Side-chain chemistry at the interface of a minibinder and a putative serine-protein kinase

A surface that mixes hydrocarbon with charge poses a particular problem for a binder, which must cover the nonpolar groups without leaving the polar ones deprived of both water and a partner. The site examined here, on a putative serine-protein kinase from Rhodobacterales, was of this kind. It was largely helical, with leucines and phenylalanines set among glutamates, arginines and asparagines. All structures were computer models of the target with its binder, and the binding outcomes were predicted from them rather than measured.

The target sequence, possibly a single domain of the protein, was: MESEQLRPFRVCVESGQYAAREALREFLDALRPLKLDVEESGTIELVLAEVLNNIVEHAYPPSQPSGPIAIECAHRQDGLILKIKDEGHAMPDGKMPLGELTPLDVELEDMPEGGFGWFLISHLAKDVRYARVGHENHLNMRLAVGTS

The starting design, a minibinder of 93 residues, was: MKKIKIKDFNEKRIKEEVKNMDDENKEEVYELIDLAVELKDIAHLSGTFSVYLELLDKILQSDPEQIKKLLKSFKKYLEKRLKFFQEFKEENQ

Folding the sequences together gives this model.
Amino acid sequence: MESEQLRPFRVCVESGQYAAREALREFLDALRPLKLDVEESGTIELVLAEVLNNIVEHAYPPSQPSGPIAIECAHRQDGLILKIKDEGHAMPDGKMPLGELTPLDVELEDMPEGGFGWFLISHLAKDVRYARVGHENHLNMRLAVGTS
Amino acid sequence: MKKIKIKDFNEKRIKEEVKNMDDENKEEVYELIDLAVELKDIAHLSGTFSVYLELLDKILQSDPEQIKKLLKSFKKYLEKRLKFFQEFKEENQ
């Protein structure tokens, strides 16, 4: 039988102490119809946990008002297309915007605190791109899971 | 399930890299390896271990004055992520 594609979906949570876990749980629940194997699910968990924790820690620090975090997902033949958006502060040291550079091109001594997550993201995700658009942080990527 | 052997090569290389380091830094490296193993197990992703070992290798190839600082930062990072996944898995029960 031909593999089924999942309809595009969106997960939105308010930032806060439990936001990363709430969003991750809801996201994985929405993916259940794909019946991903353990390693594919683990890849998603690890990448999204890193992204969401960075947003909660850096875009919405405790001294600032909370705000929305949205994850949009589309399923294609070459995997899951993710768009993660928030309305918090832009990344202060610019290390989330990998742009067209890979972490392998950057010396560890030049990475800011927290650059380890980027290294992980860049090894597990494809086409990673960050942009500040107006008052929003936009992070786009593709995870090569659920492929056909 | 397919076994991944890449960790054996990276682990052997790391043991050679730390062979002549002082005991304090050597112990920190082995603690980091243990944390990476725990995180690999809880995330069910064998490929993650090789990425952590690759990061550790890059830390050990840094300027000597930076190594201790980077090891401490990496340990803090791994401990935070392990705690996150422990709590996430508990809440799913």

The binder met the target mainly through helices 3 and 4 and the loop preceding helix 3. Each step made one or two mutations in the working design, meaning the best binder found up to that point, and was compared with it.

In step 1, F84W in helix 4 left the ranking about the same. The phenylalanine had rested against target A20, R21, L24, A49 and N53, and tryptophan kept these neighbours while adding a hydrogen bond to N53. This patch apparently accommodated a larger aromatic ring without rewarding it, and the binder retained F84.

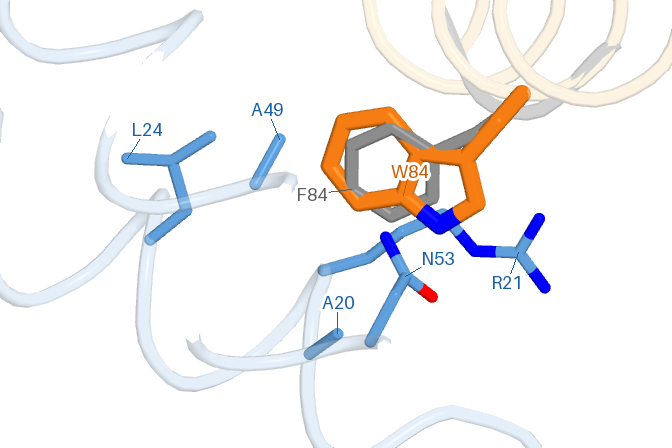
F84W is shown beside target A20, R21, L24, A49 and N53, with the old side chain gray, the new one orange and target residues blue. The close-ups each come from a single predicted structure, whose polar contacts are dashed; the text goes by what most predictions agree on, which may be fewer bonds.

Step 2, K58N in helix 3, was predicted to leave binding essentially unchanged. Lysine had lain against target L108 and F119, whereas the shorter asparagine reached only L108. The lysine's contact with F119 therefore seemed dispensable, although nothing favored replacing it.

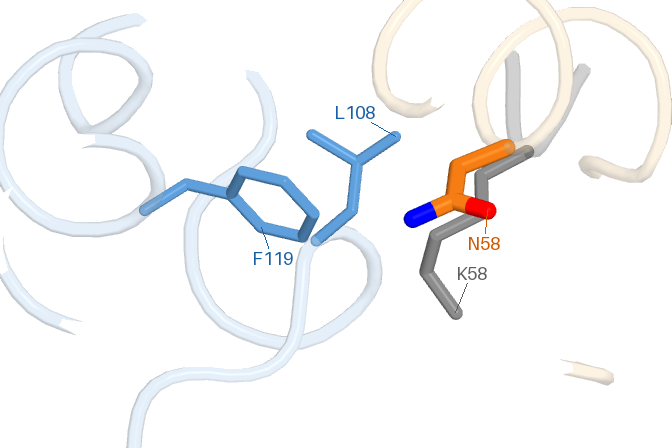
K58N is shown with target L108 and F119.

Step 3 combined T48Y in helix 3 with E91Y in helix 4, and the pair was roughly level with the working design by the score. Binder position 48 gave up target L46 for E39, T43 and L124, with a hydrogen bond to T43. Position 91 lost its salt bridges to target R21 and R25 and merely grazed E22. A gain may have offset a loss, or neither may have mattered much. Neither mutation was kept.

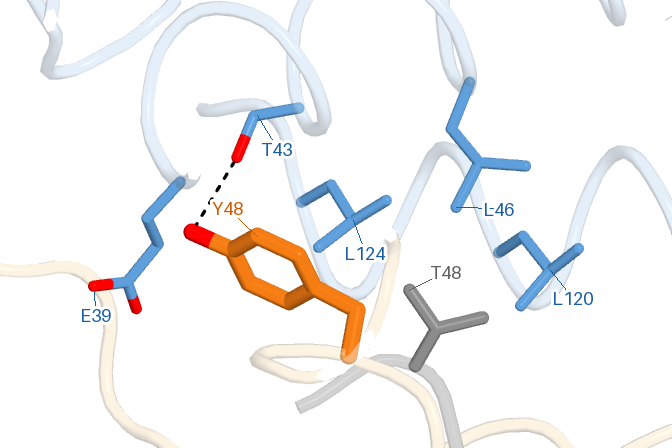
T48Y is shown among target E39, T43, L46, L120 and L124.

In step 4, E87M in helix 4 made no appreciable difference to the ranking. Methionine still lay against target R21 but could not reproduce the glutamate's salt bridge, and binder E91 and N92 lost their polar links to target R25. These interactions appeared to contribute little on balance, as is common for charged groups that water can also satisfy. The starting sequence remained the working design.

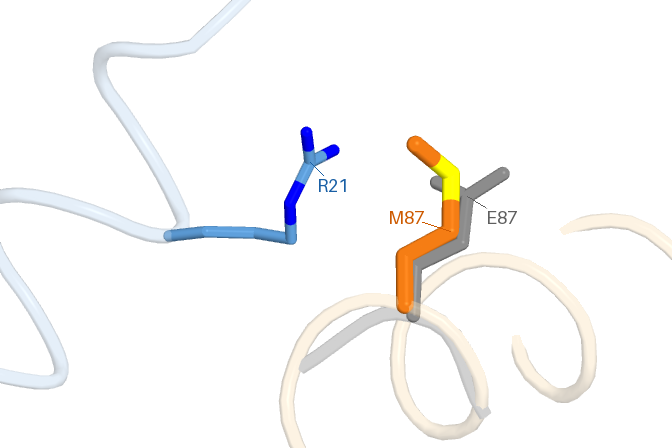
E87M is shown next to target R21.

Step 5 introduced I59M in helix 3 and Y77G in helix 4, which together were predicted to weaken binding greatly. Binder Y77 had hydrogen-bonded to target E50 and packed against E50, F116 and G117, while glycine retained only a marginal contact with F116. Position 59 also left target F116, moving to L108. Uncovering that aromatic ring, losing the hydrogen bond and placing a flexible glycine in a helix were all plausible costs, but they could not be separated. The pair was discarded.

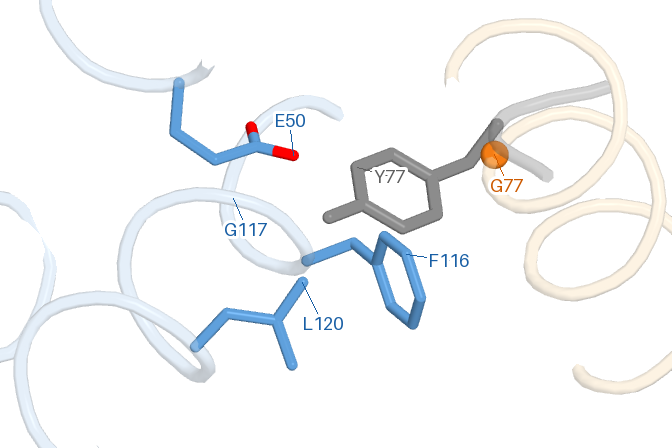
Y77G is shown with target E50, F116, G117 and L120.

With D63N in the loop after helix 3 and F88T in helix 4, the design of step 6 ranked lower and was set aside. Position 63 kept its backbone hydrogen bond to target E109. By contrast, the ring of binder F88 had spanned target R21, L24, R25 and L28, and threonine reached only R21. Lost coverage of the leucines and the aliphatic stems of the arginines was the likelier cause, though F88T was not tested alone.

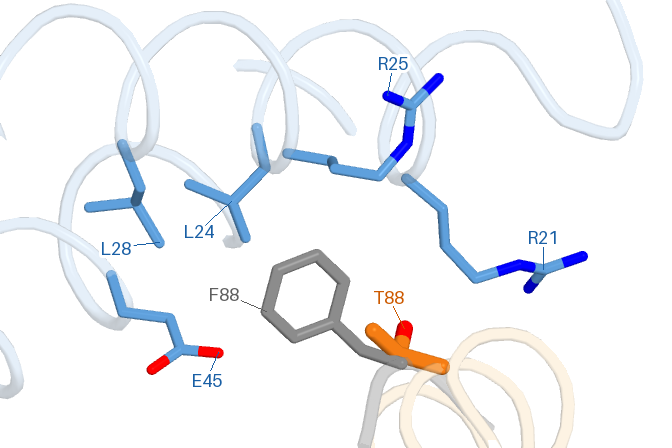
F88T is shown against target R21, L24, R25, L28 and E45.

Step 7 paired V51I in helix 3 with E87N in helix 4, and the result was superior by the score. Isoleucine preserved the valine's contacts with target F119, L120 and H123 and extended to L124. Asparagine stayed against target R21 without the salt bridge. Since removing that bridge had been neutral in step 4, fuller packing of the nonpolar patch at binder position 51 was the more attractive explanation, although a contribution from asparagine remained possible. Both mutations entered the working design.

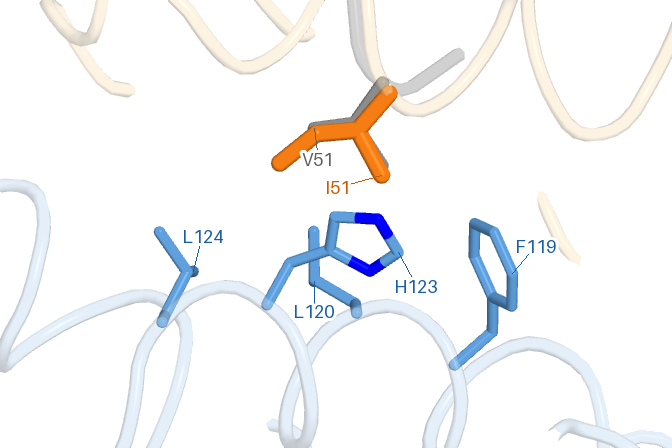
V51I is shown with target F119, L120, H123 and L124.

In step 8, L55N in helix 3 and F74L in helix 4 ranked far lower. Binder L55 had covered target F116 and F119, but asparagine lay against target L101 instead, suggesting an altered arrangement of the partners. Leucine at position 74 still touched target F116, though without an aromatic ring. Either the short polar side chain or the loss of the ring could have disturbed this region, and neither was carried forward.

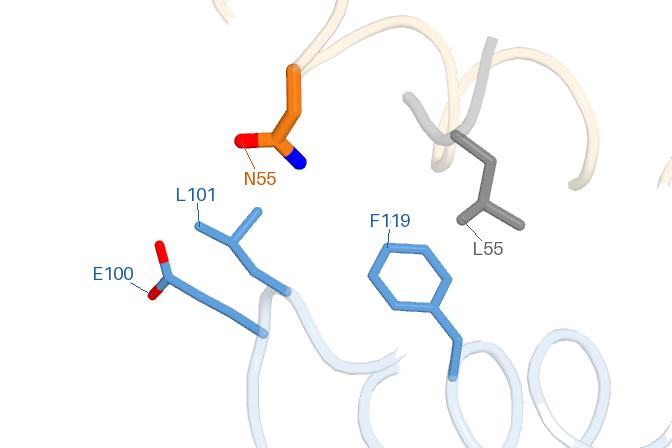
L55N is shown with target E100, L101 and F119, with the old binder superimposed on the new pose.

Step 9 made L45Q in the loop before helix 3 and L55Q within that helix, a pair predicted to strengthen binding. In the working design, L45 had touched target E39, L46 and L124. Glutamine kept L46, settled against target G42 and T43, and hydrogen-bonded to T43. Binder Q55 preserved the contacts with target F116 and F119, which asparagine had not, perhaps because its extra methylene supplied the necessary reach. Polarity at position 55 was thus tolerated. The new hydrogen bond offered a reason for the gain, but the credit belonged to the pair, and both were adopted.

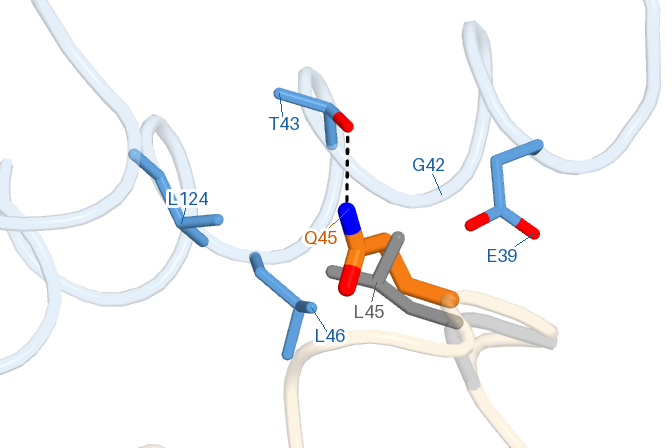
L45Q is shown among target E39, G42, T43, L46 and L124.

The design of step 10, carrying the reversion I51V in helix 3 and K89Y in helix 4, was inferior by the score. Valine no longer reached target L124, and tyrosine replaced the lysine's salt bridge to target E45 with a hydrogen bond and packing. Binder E54 also lost a hydrogen bond to target H123. The result agreed with a benefit from isoleucine, but the lost charge pair could equally have contributed. The binder kept I51 and K89.

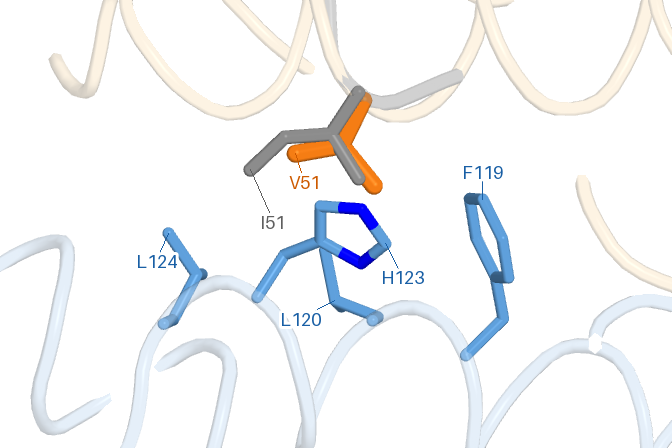
I51V is shown beside target F119, L120, H123 and L124.

Step 11 placed Y77D and F84L in helix 4, and predicted binding weakened sharply. Aspartate still touched target F116, but it set a negative charge near target E50, where tyrosine had formed a hydrogen bond. Leucine retained target A49 and N53 while losing A20, R21 and L24. Charge repulsion and an underfilled patch probably both mattered, in unknown proportions, and the working design stood.

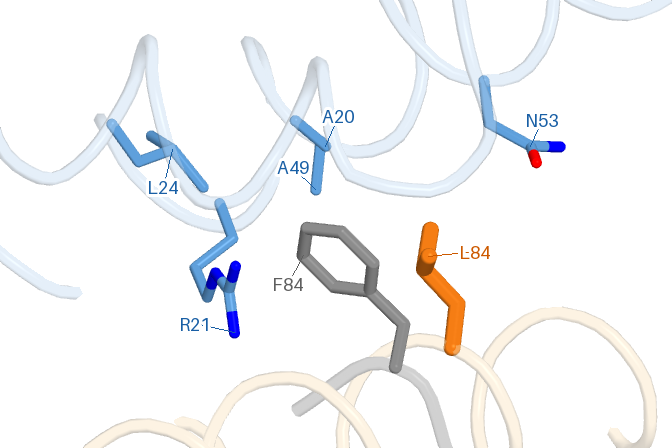
F84L is shown with target A20, R21, L24, A49 and N53.

In step 12, Y77H alone in helix 4 ranked higher. Histidine kept the hydrogen bond to target E50 and the contact with F116, while giving up the tyrosine's packing against E50 and G117. Elsewhere, binder Q55 gained a hydrogen bond to the backbone of target F116, and binder R81 formed a salt bridge with target E57. The smaller ring may have let neighbouring groups settle more favorably while still providing an aromatic face and a side-chain hydrogen-bond donor, which glycine and aspartate lacked. H77 joined the working design.

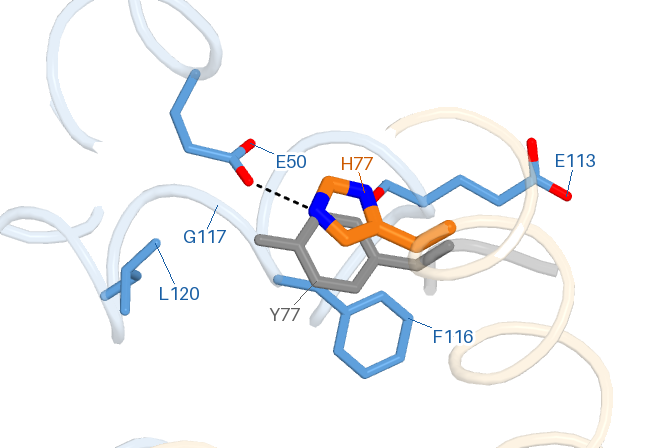
Y77H is shown among target E50, E113, F116, G117 and L120.

Step 13 combined E54L in helix 3 with F84R in helix 4 and was markedly inferior by the score. Leucine packed against target F119 and H123 but forfeited the hydrogen bond to H123. Arginine left target A20, R21, L24 and A49, staying on N53 and pairing with E57. Meanwhile binder R81 lost its own bridge to target E57, and binder H77 its hydrogen bond to target E50. The new charge pair seemed poor compensation for the lost packing and polar contacts, though E54L may have shared in the cost. Both mutations were rejected.

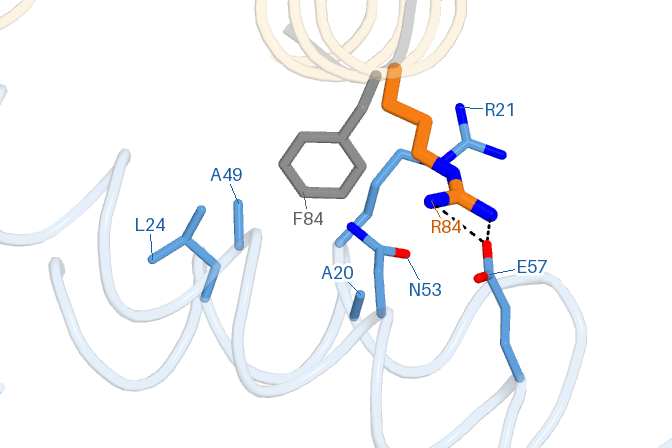
F84R is shown with target A20, R21, L24, A49, N53 and E57.

In step 14, Q45H in the loop before helix 3 had little effect on predicted binding. Histidine reproduced the glutamine's contacts with target G42, T43 and L46, including the hydrogen bond to T43. The two polar side chains appeared interchangeable here, and Q45 stayed in the binder.

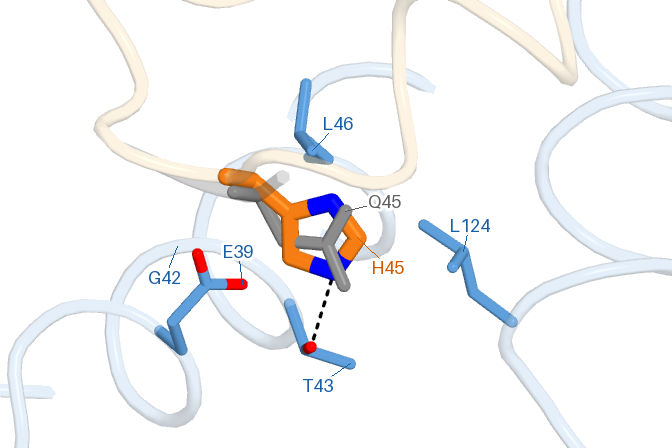
Q45H is shown beside target E39, G42, T43, L46 and L124.

Step 15, A43V in helix 2, ranked alongside the working design. Alanine had touched target L46, and valine added G42. This small extension of the contact surface brought no evident advantage and was not retained.

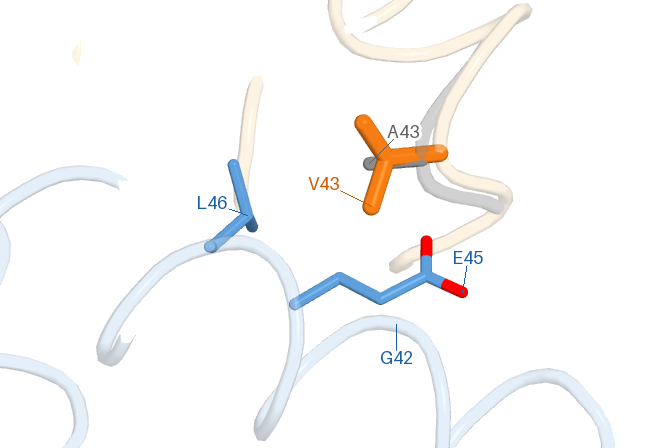
A43V is shown with target G42, E45 and L46.

Step 16 made A43V and Q45H together, and the design was about equal to the working design by the score. Each side chain behaved as it had alone, with valine against target G42 and L46 and histidine hydrogen-bonded to target T43, while binder Y52 lost a contact with target L120. There was no sign of cooperation between the neighbouring mutations, and the pair was not adopted.

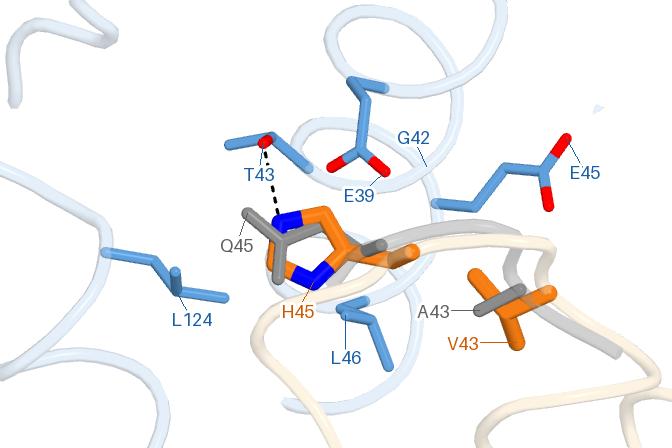
Q45H and A43V are shown together with target E39, G42, T43, E45, L46 and L124.

The best design overall was therefore that of step 12, which carried L45Q, V51I, L55Q, Y77H and E87N. It ranked far higher than the starting design, and its interface was predicted with confidence.

Its sequence was: MKKIKIKDFNEKRIKEEVKNMDDENKEEVYELIDLAVELKDIAHQSGTFSIYLEQLDKILQSDPEQIKKLLKSFKKHLEKRLKFFQNFKEENQ

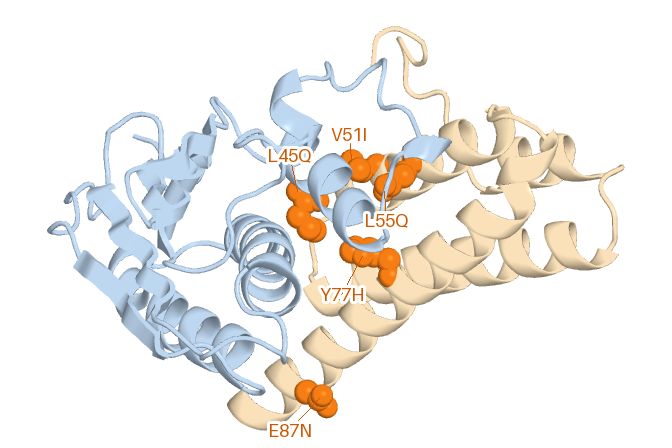
The final complex is shown with the target pale blue, the binder pale orange and the side chains that differ from the start as orange spheres.

Taken together, the predictions favored a binder that covered the target's nonpolar patches and supplied polar partners at their edges. On helix 4, this meant a large aromatic residue at position 84, phenylalanine or tryptophan, over target A20, L24 and A49, and phenylalanine at 88 over target L24 and L28. Position 77 was best served by a ring able to touch target F116 and hydrogen-bond to E50, and the advantage of histidine over tyrosine was the only gain traced to a single mutation. Binder R81 and F85, never varied, and K89 completed this face, with the basic residues meeting target glutamates and the ring covering target L46 and A49.

On helix 3, the favored designs had isoleucine at 51, reaching target L124, and a side chain at 55 long enough to lie across target F116 and F119, such as glutamine. In the preceding loop, glutamine or histidine at 45 provided a partner for target T43. Binder positions 43, 48, 58, 87 and 91 tolerated the substitutions tried. The changes to avoid, with the caution that each was seen only in a pair, were chiefly replacing the binder's aromatic rings at 74, 84 or 88 with smaller or charged side chains, shortening 55 to asparagine, and putting glycine or a negative charge at 77, opposite target E50.